# A nanobody against elongation factor 1-beta

Target sequence, from elongation factor 1-beta: MGKVAMNIKIMPCSAEIDIEKLSEEIKKTVEVKDLKIEPIAFGLKAIKILVIVDDSEGSEKIENKIKSVKGVGEVEIESVTLL

Starting nanobody: QVQLVESGGGLVQAGGSLRLSCAASGRISSVDSIGWFRQAQGKEREFVATIKWSSGTIYYTNSVKGRFTISRDDATNTVYLQMNSLKPEDTAIYYCAASNDPRFNRAFRVDAYAYWGQGTQVTVSS

The two are predicted to dock like this:
């Protein structure tokens, strides 16, 4: 078992960011197994993704890839499942 | 020094639920994660679930994902393991454990945990 599943929450850097366009750019950047958009508050939405990575890697690699996408504000790993 | 006291174990029918509690005391500010391991008779101690104290990130082993939920109460320094849809193969001594190792891939490893409770028995009958 060398894989982990990560549930990651992605916040846009401002409410003015087109969340649909941002989600498409994230899909181009990382291989997601699932993606959903959830409202948070006051018109602000979050993108939640599921990715599978090797458990020997630190989380920083995937976090940095996601942060490199224009319009991404915060990246938070909510849960990890050892497969 | 950190002290961990488990409670909530017992005998339950398959499909039932139990909630385990782990009360932590001592130098808790130095702890990076608190979680649960289990040991079935004749087997090695295995990872179940843990929570990173600073970030709130939650870790599970695959066999319990969707059935078990780990949570914490910061006001009482207590970590809970809600165990639903219990199966006979969940029968084990459940141990609360704490680690001050911040590394991402060490959260699953027994040898990363320096502090251990005395364990609480969970028995799931068919």
């Amino acid at each position: 078992m060398g894989k982990v599943a990560m549930n990651i929450k992605i916040m846009p850097c401002s409410a003015e960011i087109d969340i649909e366009k941002l989600s498409e750019e994230i899909k181009k950047t990382v291989e997601v197994k699932d993606l959903k958009i959830e409202p948070i508050a006051f018109g602000l939405k979050a993108i939640k993704i599921l990715v599978i990575v090797d458990d020997s890697e630190g989380s920083e690699k995937i976090e940095n890839k996601i942060k490199s996408v224009k319009g991404v504000g915060e990246v938070e790993i909510e849960s990890v499942t050892l497969l | 020094q950190v002290q961990l006291v488990e409670s909530g174990g017992g005998l339950v029918q398959a499909g039932g639920s139990l909630r385990l509690s782990c009360a932590a005391s001592g130098r808790i500010s130095s702890v990076d994660s608190i979680g649960w391991f289990r040991q079935a008779q004749g087997k090695e101690r295995e990872f179940v679930a843990t929570i990173k104290w600073s970030s709130g990130t939650i870790y599970y082993t695959n066999s319990v994902k969707g059935r078990f939920t780990i949570s914490r109460d910061d006001a009482t320094n207590t970590v809970y393991l809600q165990m639903n849809s219990l199966k006979p193969e969940d029968t084990a001594i459940y141990y609360c454990a704490a680690s001050n190792d911040p590394r991402f891939n060490r959260a699953f490893r027994v040898d990363a945990y320096a502090y251990w409770g005395q364990g609480t028995q969970v028995t799931v009958s068919s």

The site centres on the target strand from Ile77 to Leu82. Binder residues Ile58, Tyr60 and Asn62 pair with it through backbone hydrogen bonds, as in a β-sheet, and Thr57 hydrogen-bonds to the backbone of target Ile77. From the binder's CDR3 loop, Phe104 and Phe108 cover a largely nonpolar patch that includes the target's Val4, Met6, Val80 and Leu82.

All structures and binding effects here are model predictions, and experiments might show something different. Residues are numbered sequentially, not by an antibody scheme.

## I58E + A114N

Binder Ile58, in CDR2, makes backbone hydrogen bonds with target Glu78 and Val80, while Ala114 in CDR3 has no lasting contact. The pair of mutations is predicted to improve binding and is carried forward.

Glu58 keeps the same bonds, which need no particular side chain, and binder Asn62 loses contact with target Thr81. These contacts do not explain the gain.

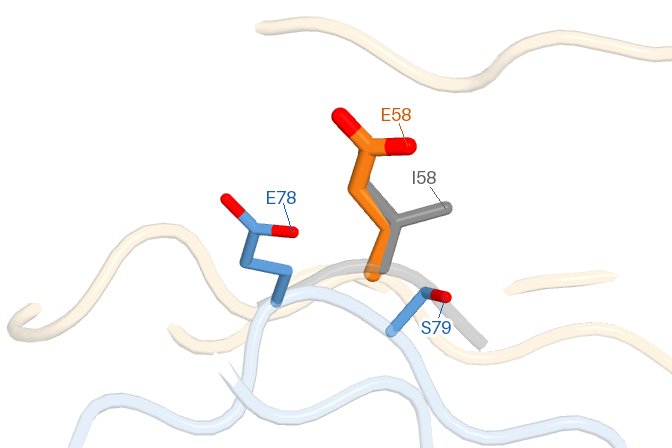
I58E beside target Glu78 and Ser79, with the old side chain gray, the new one orange and target residues blue. These views use one predicted model apiece and draw its polar contacts as dashes; a bond that most other predictions lack is treated as absent in the text.

## Y59A + F104D

Binder Tyr59 rests on target Val80, and Phe104 lies against the target's Val4, Met6, Gly58, Ser59 and Val80. The design scores far below the best so far.

No reliable binding pose emerges. Alanine removes packing surface and aspartate brings charge to a nonpolar patch, so either could be responsible.

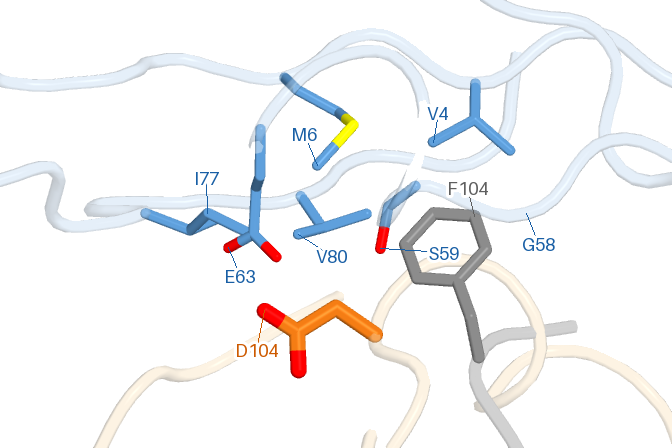
F104D among target residues including Val4, Met6, Ser59 and Val80.

## S33D + Y59W + D111E

Of these binder positions, only Tyr59 steadily touches the target, at Val80. The result is a better predicted binder and becomes the best design so far.

Trp59 stays on Val80. Binder Phe104, Asn105 and Phe108 now reach target Asp55, while Phe108 leaves Val4 and Val80. The larger ring may cover the valine better, but its effect cannot be separated from those of the other mutations.

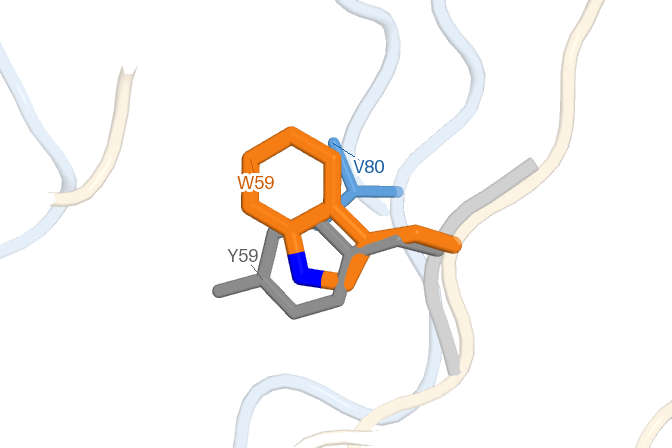
Y59W next to target Val80.

## G56S + F108L

Binder Gly56 has no stable partner on the target, whereas Phe108 touches Asp55 and Leu82. These mutations are predicted to impair binding severely.

The nanobody cannot be placed with confidence. Branched leucine may fit poorly where a flat ring lay, or CDR2 may need the backbone freedom of glycine.

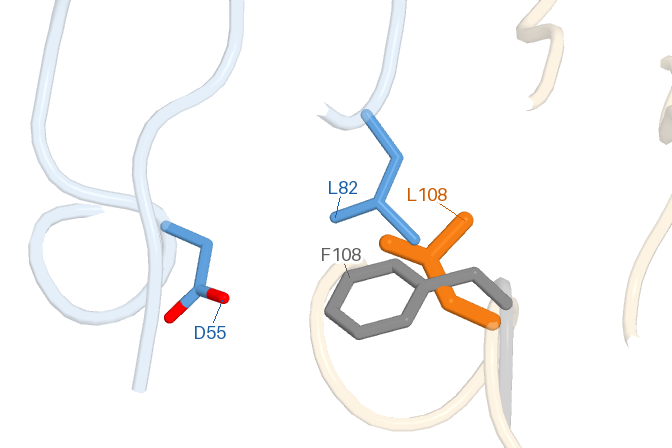
F108L overlaid on the earlier design's pose, near target Asp55 and Leu82.

## F104K + R109M

Binder Phe104 occupies the patch around target Met6 and Val80, and Arg109 only grazes target Met1. This design is a far poorer predicted binder.

Its pose is uncertain. The cost of burying lysine's charge is a plausible cause, though the loss of arginine may contribute.

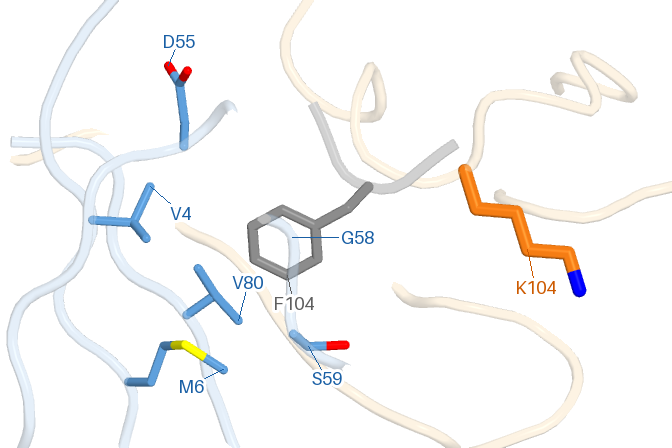
F104K overlaid on the earlier pose, with target Val4, Met6, Asp55 and Val80.

## G56Y + F108L

Tyrosine replaces the binder's noncontacting Gly56, and leucine again replaces the ring lying on target Asp55 and Leu82. The design scores far below the best so far.

Again there is no dependable pose. Both Leu108 designs also remove Gly56, so neither shows which change does the harm.

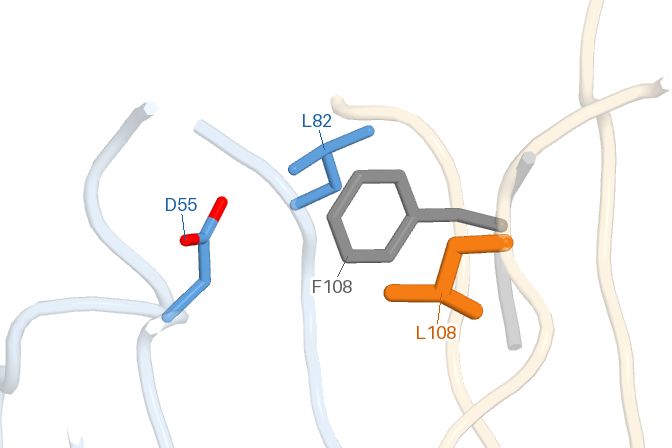
F108L superimposed on the earlier pose, beside target Asp55 and Leu82.

## S54K + N100R + F108A

Binder Ser54 and Asn100 make no persistent contact, and Phe108 meets target Asp55 and Leu82. Predicted binding is essentially unchanged, and the mutations are not kept.

Ala108 still touches Leu82. Binder Asn62 regains target Thr81, and Phe104 loses target Val4. The ring at 108 appears dispensable, unless the other mutations compensate for it.

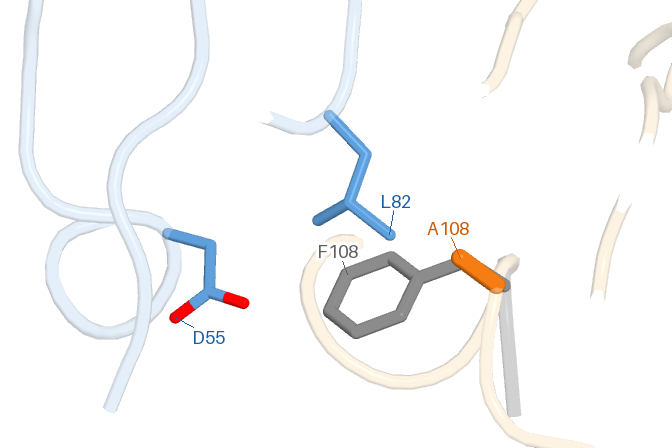
F108A with target Asp55 and Leu82.

## W59Y + N105L

Binder Trp59, on target Val80, reverts to tyrosine, and Asn105, against target Asp55, becomes leucine. This is a poorer predicted binder than the best so far.

Tyr59 keeps Val80, and Leu105 touches the target's Val4, Asp55 and Ser56. Binder Phe108 regains Val4 and Val80, but Phe104 loses target Val4, Asp55 and Gly58. Leucine's added contacts may come at the expense of Phe104, or the smaller ring at 59 may pack less well.

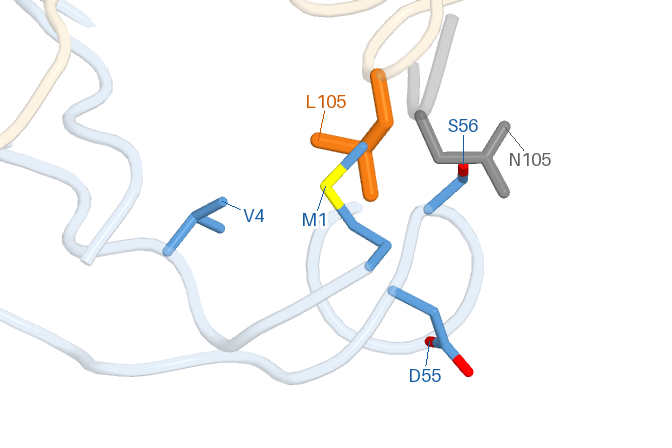
N105L near target Met1, Val4, Asp55 and Ser56.

## E58N + F104Y

Binder Glu58 pairs with the backbone of target Glu78 and Val80, while Phe104 sits in the Met6 patch. The mutations are predicted to impair binding greatly.

The complex has no well-defined pose. Tyrosine's hydroxyl may find neither room nor a partner, and asparagine is generally less suited to strands.

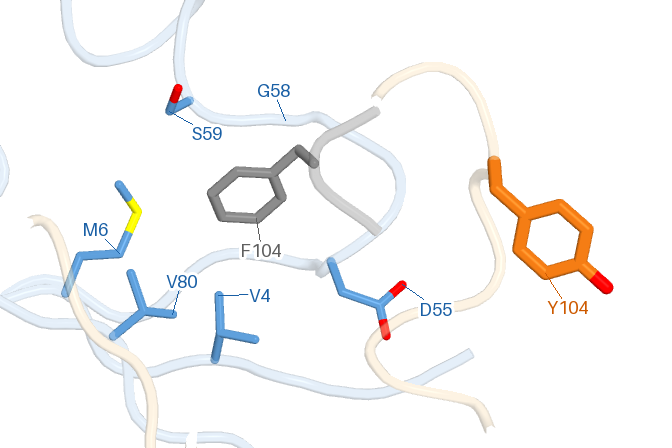
F104Y laid onto the earlier pose, among target Val4, Met6, Ser59 and Val80.

## E58A + W59I

These binder neighbours both meet the target strand, Glu58 through backbone bonds and Trp59 by covering Val80. Changing them gives a much poorer predicted binder.

No convincing pose is found. Isoleucine is nonpolar but may lack the reach of an aromatic ring, and alanine may support the strand less well.

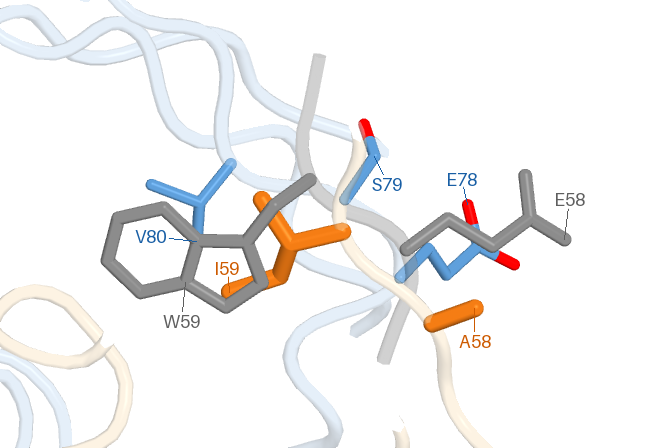
E58A + W59I alongside target Glu78, Ser79 and Val80.

## T57S + F104Y + R109H

Binder Thr57 touches target Ile77 and hydrogen-bonds to its backbone, Phe104 covers the nonpolar patch, and Arg109 brushes target Met1. The design scores far below the best so far.

Its placement is unreliable. A repeat loss with Tyr104 casts suspicion on the hydroxyl, although serine also lacks the threonine methyl that may lean on Ile77.

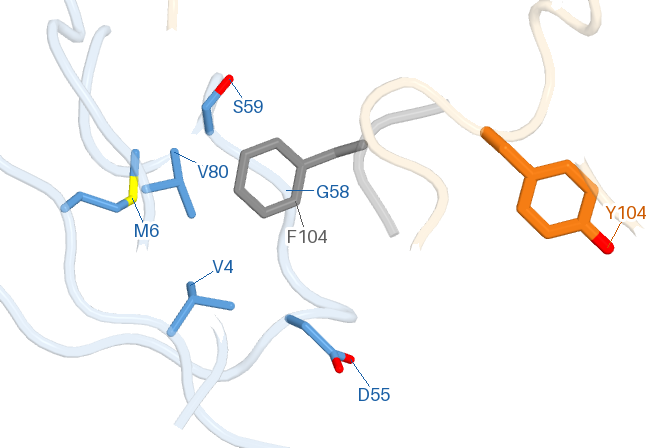
F104Y superimposed on the earlier pose, with target Met6, Asp55, Gly58 and Val80.

## E58D + N105I

Binder Glu58 bonds to the target strand, and Asn105 lies against target Asp55. Together the mutations are predicted to impair binding sharply.

There is no trustworthy pose to inspect. Aspartate keeps the charge but is a poor strand former, while isoleucine offers Asp55 no polar group, so either may matter.

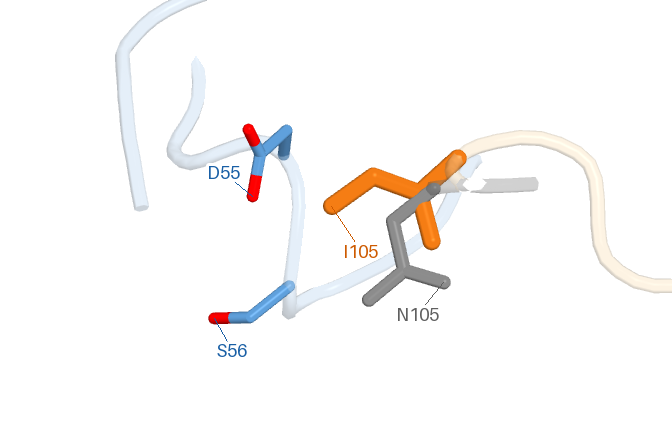
N105I overlaid on the earlier pose, beside target Asp55 and Ser56.

## T57A + F104L

The binder gives up the Thr57 hydroxyl near target Ile77 and the Phe104 ring over target Met6 and Val80. A far poorer predicted binder results.

The pose is unresolved. Nonpolar character alone may be insufficient at 104, but the loss of threonine confounds that reading.

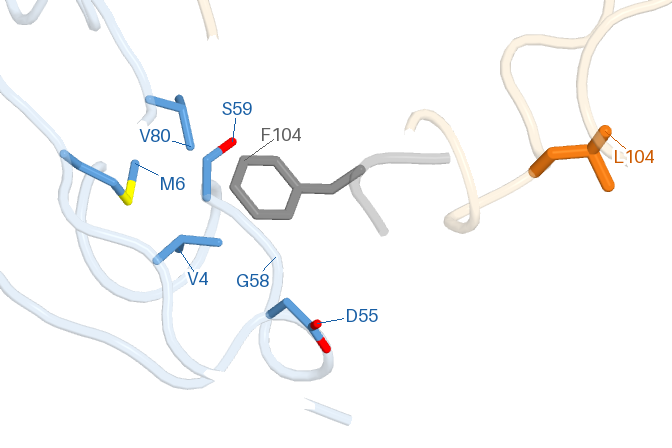
F104L laid onto the earlier pose, among target Val4, Met6, Ser59 and Val80.

## K52R + F108A

Binder Lys52 in CDR2 has no regular target contact, and Phe108 rests on Asp55 and Leu82. This design scores above the best so far and takes its place.

Ala108 retains target Leu82, which the binder's framework residue Phe47 now also touches. Phe104 gains target Ile77 and releases Val4 and Asp55. Removing the ring may let the surfaces settle together. Since the earlier Ala108 design brings no gain, however, the accompanying mutations probably matter.

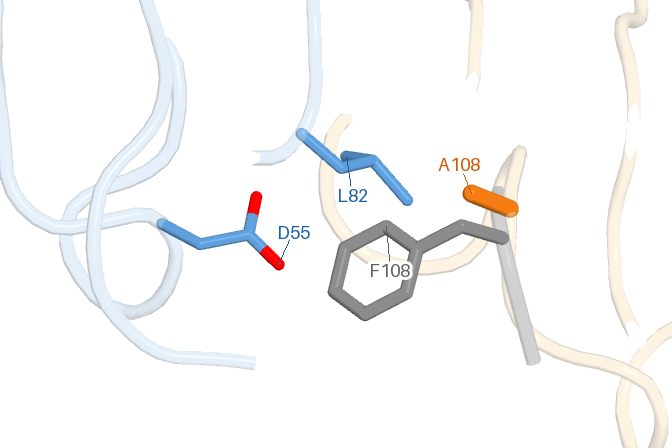
F108A next to target Asp55 and Leu82.

## E58Y + W59E + R109M

Binder Glu58 pairs with target Glu78 and Val80, Trp59 covers Val80, and Arg109 now lacks any steady contact. The combination is predicted to impair binding heavily.

No pose is credible. A likely contributor is charged glutamate standing where an aromatic ring shields the valine.

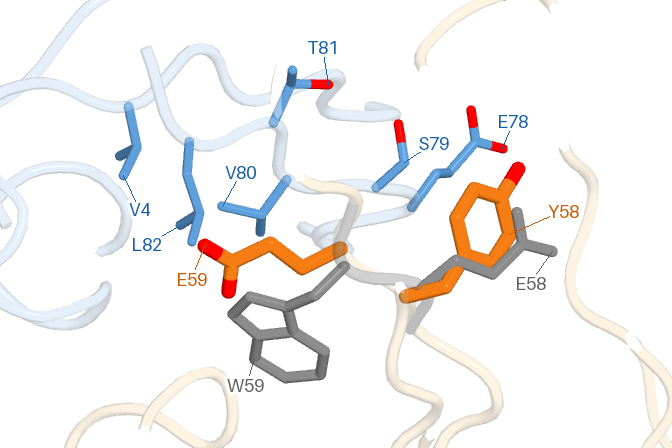
E58Y + W59E overlaid on the earlier pose, with target Val4 and Glu78 through Leu82.

## F104L + N105D

Binder Phe104 contacts the target's Met6, Gly58, Ser59, Ile77 and Val80, and Asn105 adjoins target Asp55. The design scores far below the best so far.

Leu104 keeps only Ser59, and Asp105 scarcely reaches Asp55. Leucine probably cannot span the patch, and the two aspartates may repel each other.

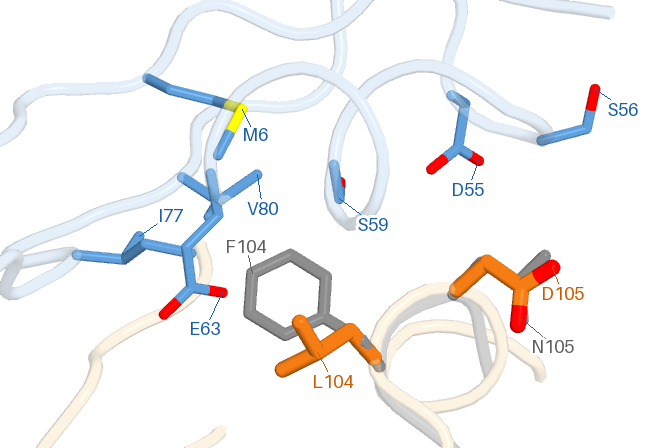
F104L + N105D among target residues including Met6, Asp55, Ser59, Ile77 and Val80.

## The resulting nanobody

The best design overall carries S33D + K52R + I58E + Y59W + F108A + D111E + A114N. It is a far better predicted binder than the starting nanobody, and its interface is modelled with confidence.

Final sequence: QVQLVESGGGLVQAGGSLRLSCAASGRISSVDDIGWFRQAQGKEREFVATIRWSSGTEWYTNSVKGRFTISRDDATNTVYLQMNSLKPEDTAIYYCAASNDPRFNRAARVEAYNYWGQGTQVTVSS

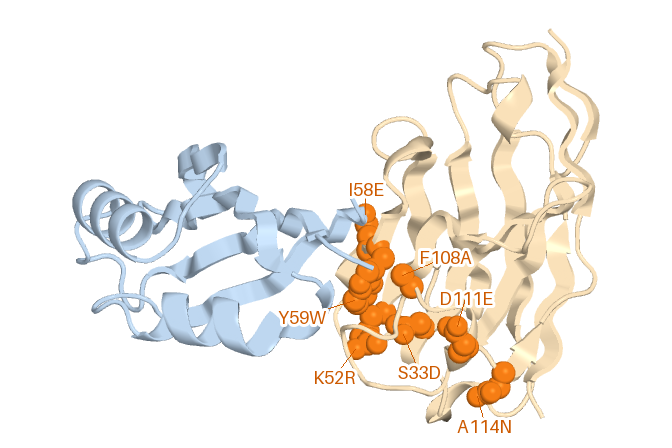
The whole final complex, with the target pale blue, the binder pale orange and side chains that differ from the start as orange spheres.

## What this target wants from a binder

The predictions favor backbone pairing of binder positions 58, 60 and 62 with target Glu78, Val80 and Leu82, flanked by binder Thr57 on Ile77 and Lys65 on Thr81. Isoleucine and glutamate both support the pairing at 58. At 59, an aromatic ring over target Val80 is favored, with tryptophan in the best design.

In CDR3, they favor Phe104 across the target's Met6, Ile77 and Val80, and neutral, polar Asn105 beside Asp55. Alanine suffices at 108, sharing target Leu82 with binder Phe47.

The changes to avoid are replacing Phe104, even with tyrosine or leucine, removing the ring at 59, placing a nonpolar or acidic residue at 105, and combining Leu108 with the loss of Gly56. Asparagine, aspartate, alanine and tyrosine at 58 also appear only in much poorer predicted binders. Because every design changes several residues, these preferences are inferred from recurring patterns rather than isolated effects.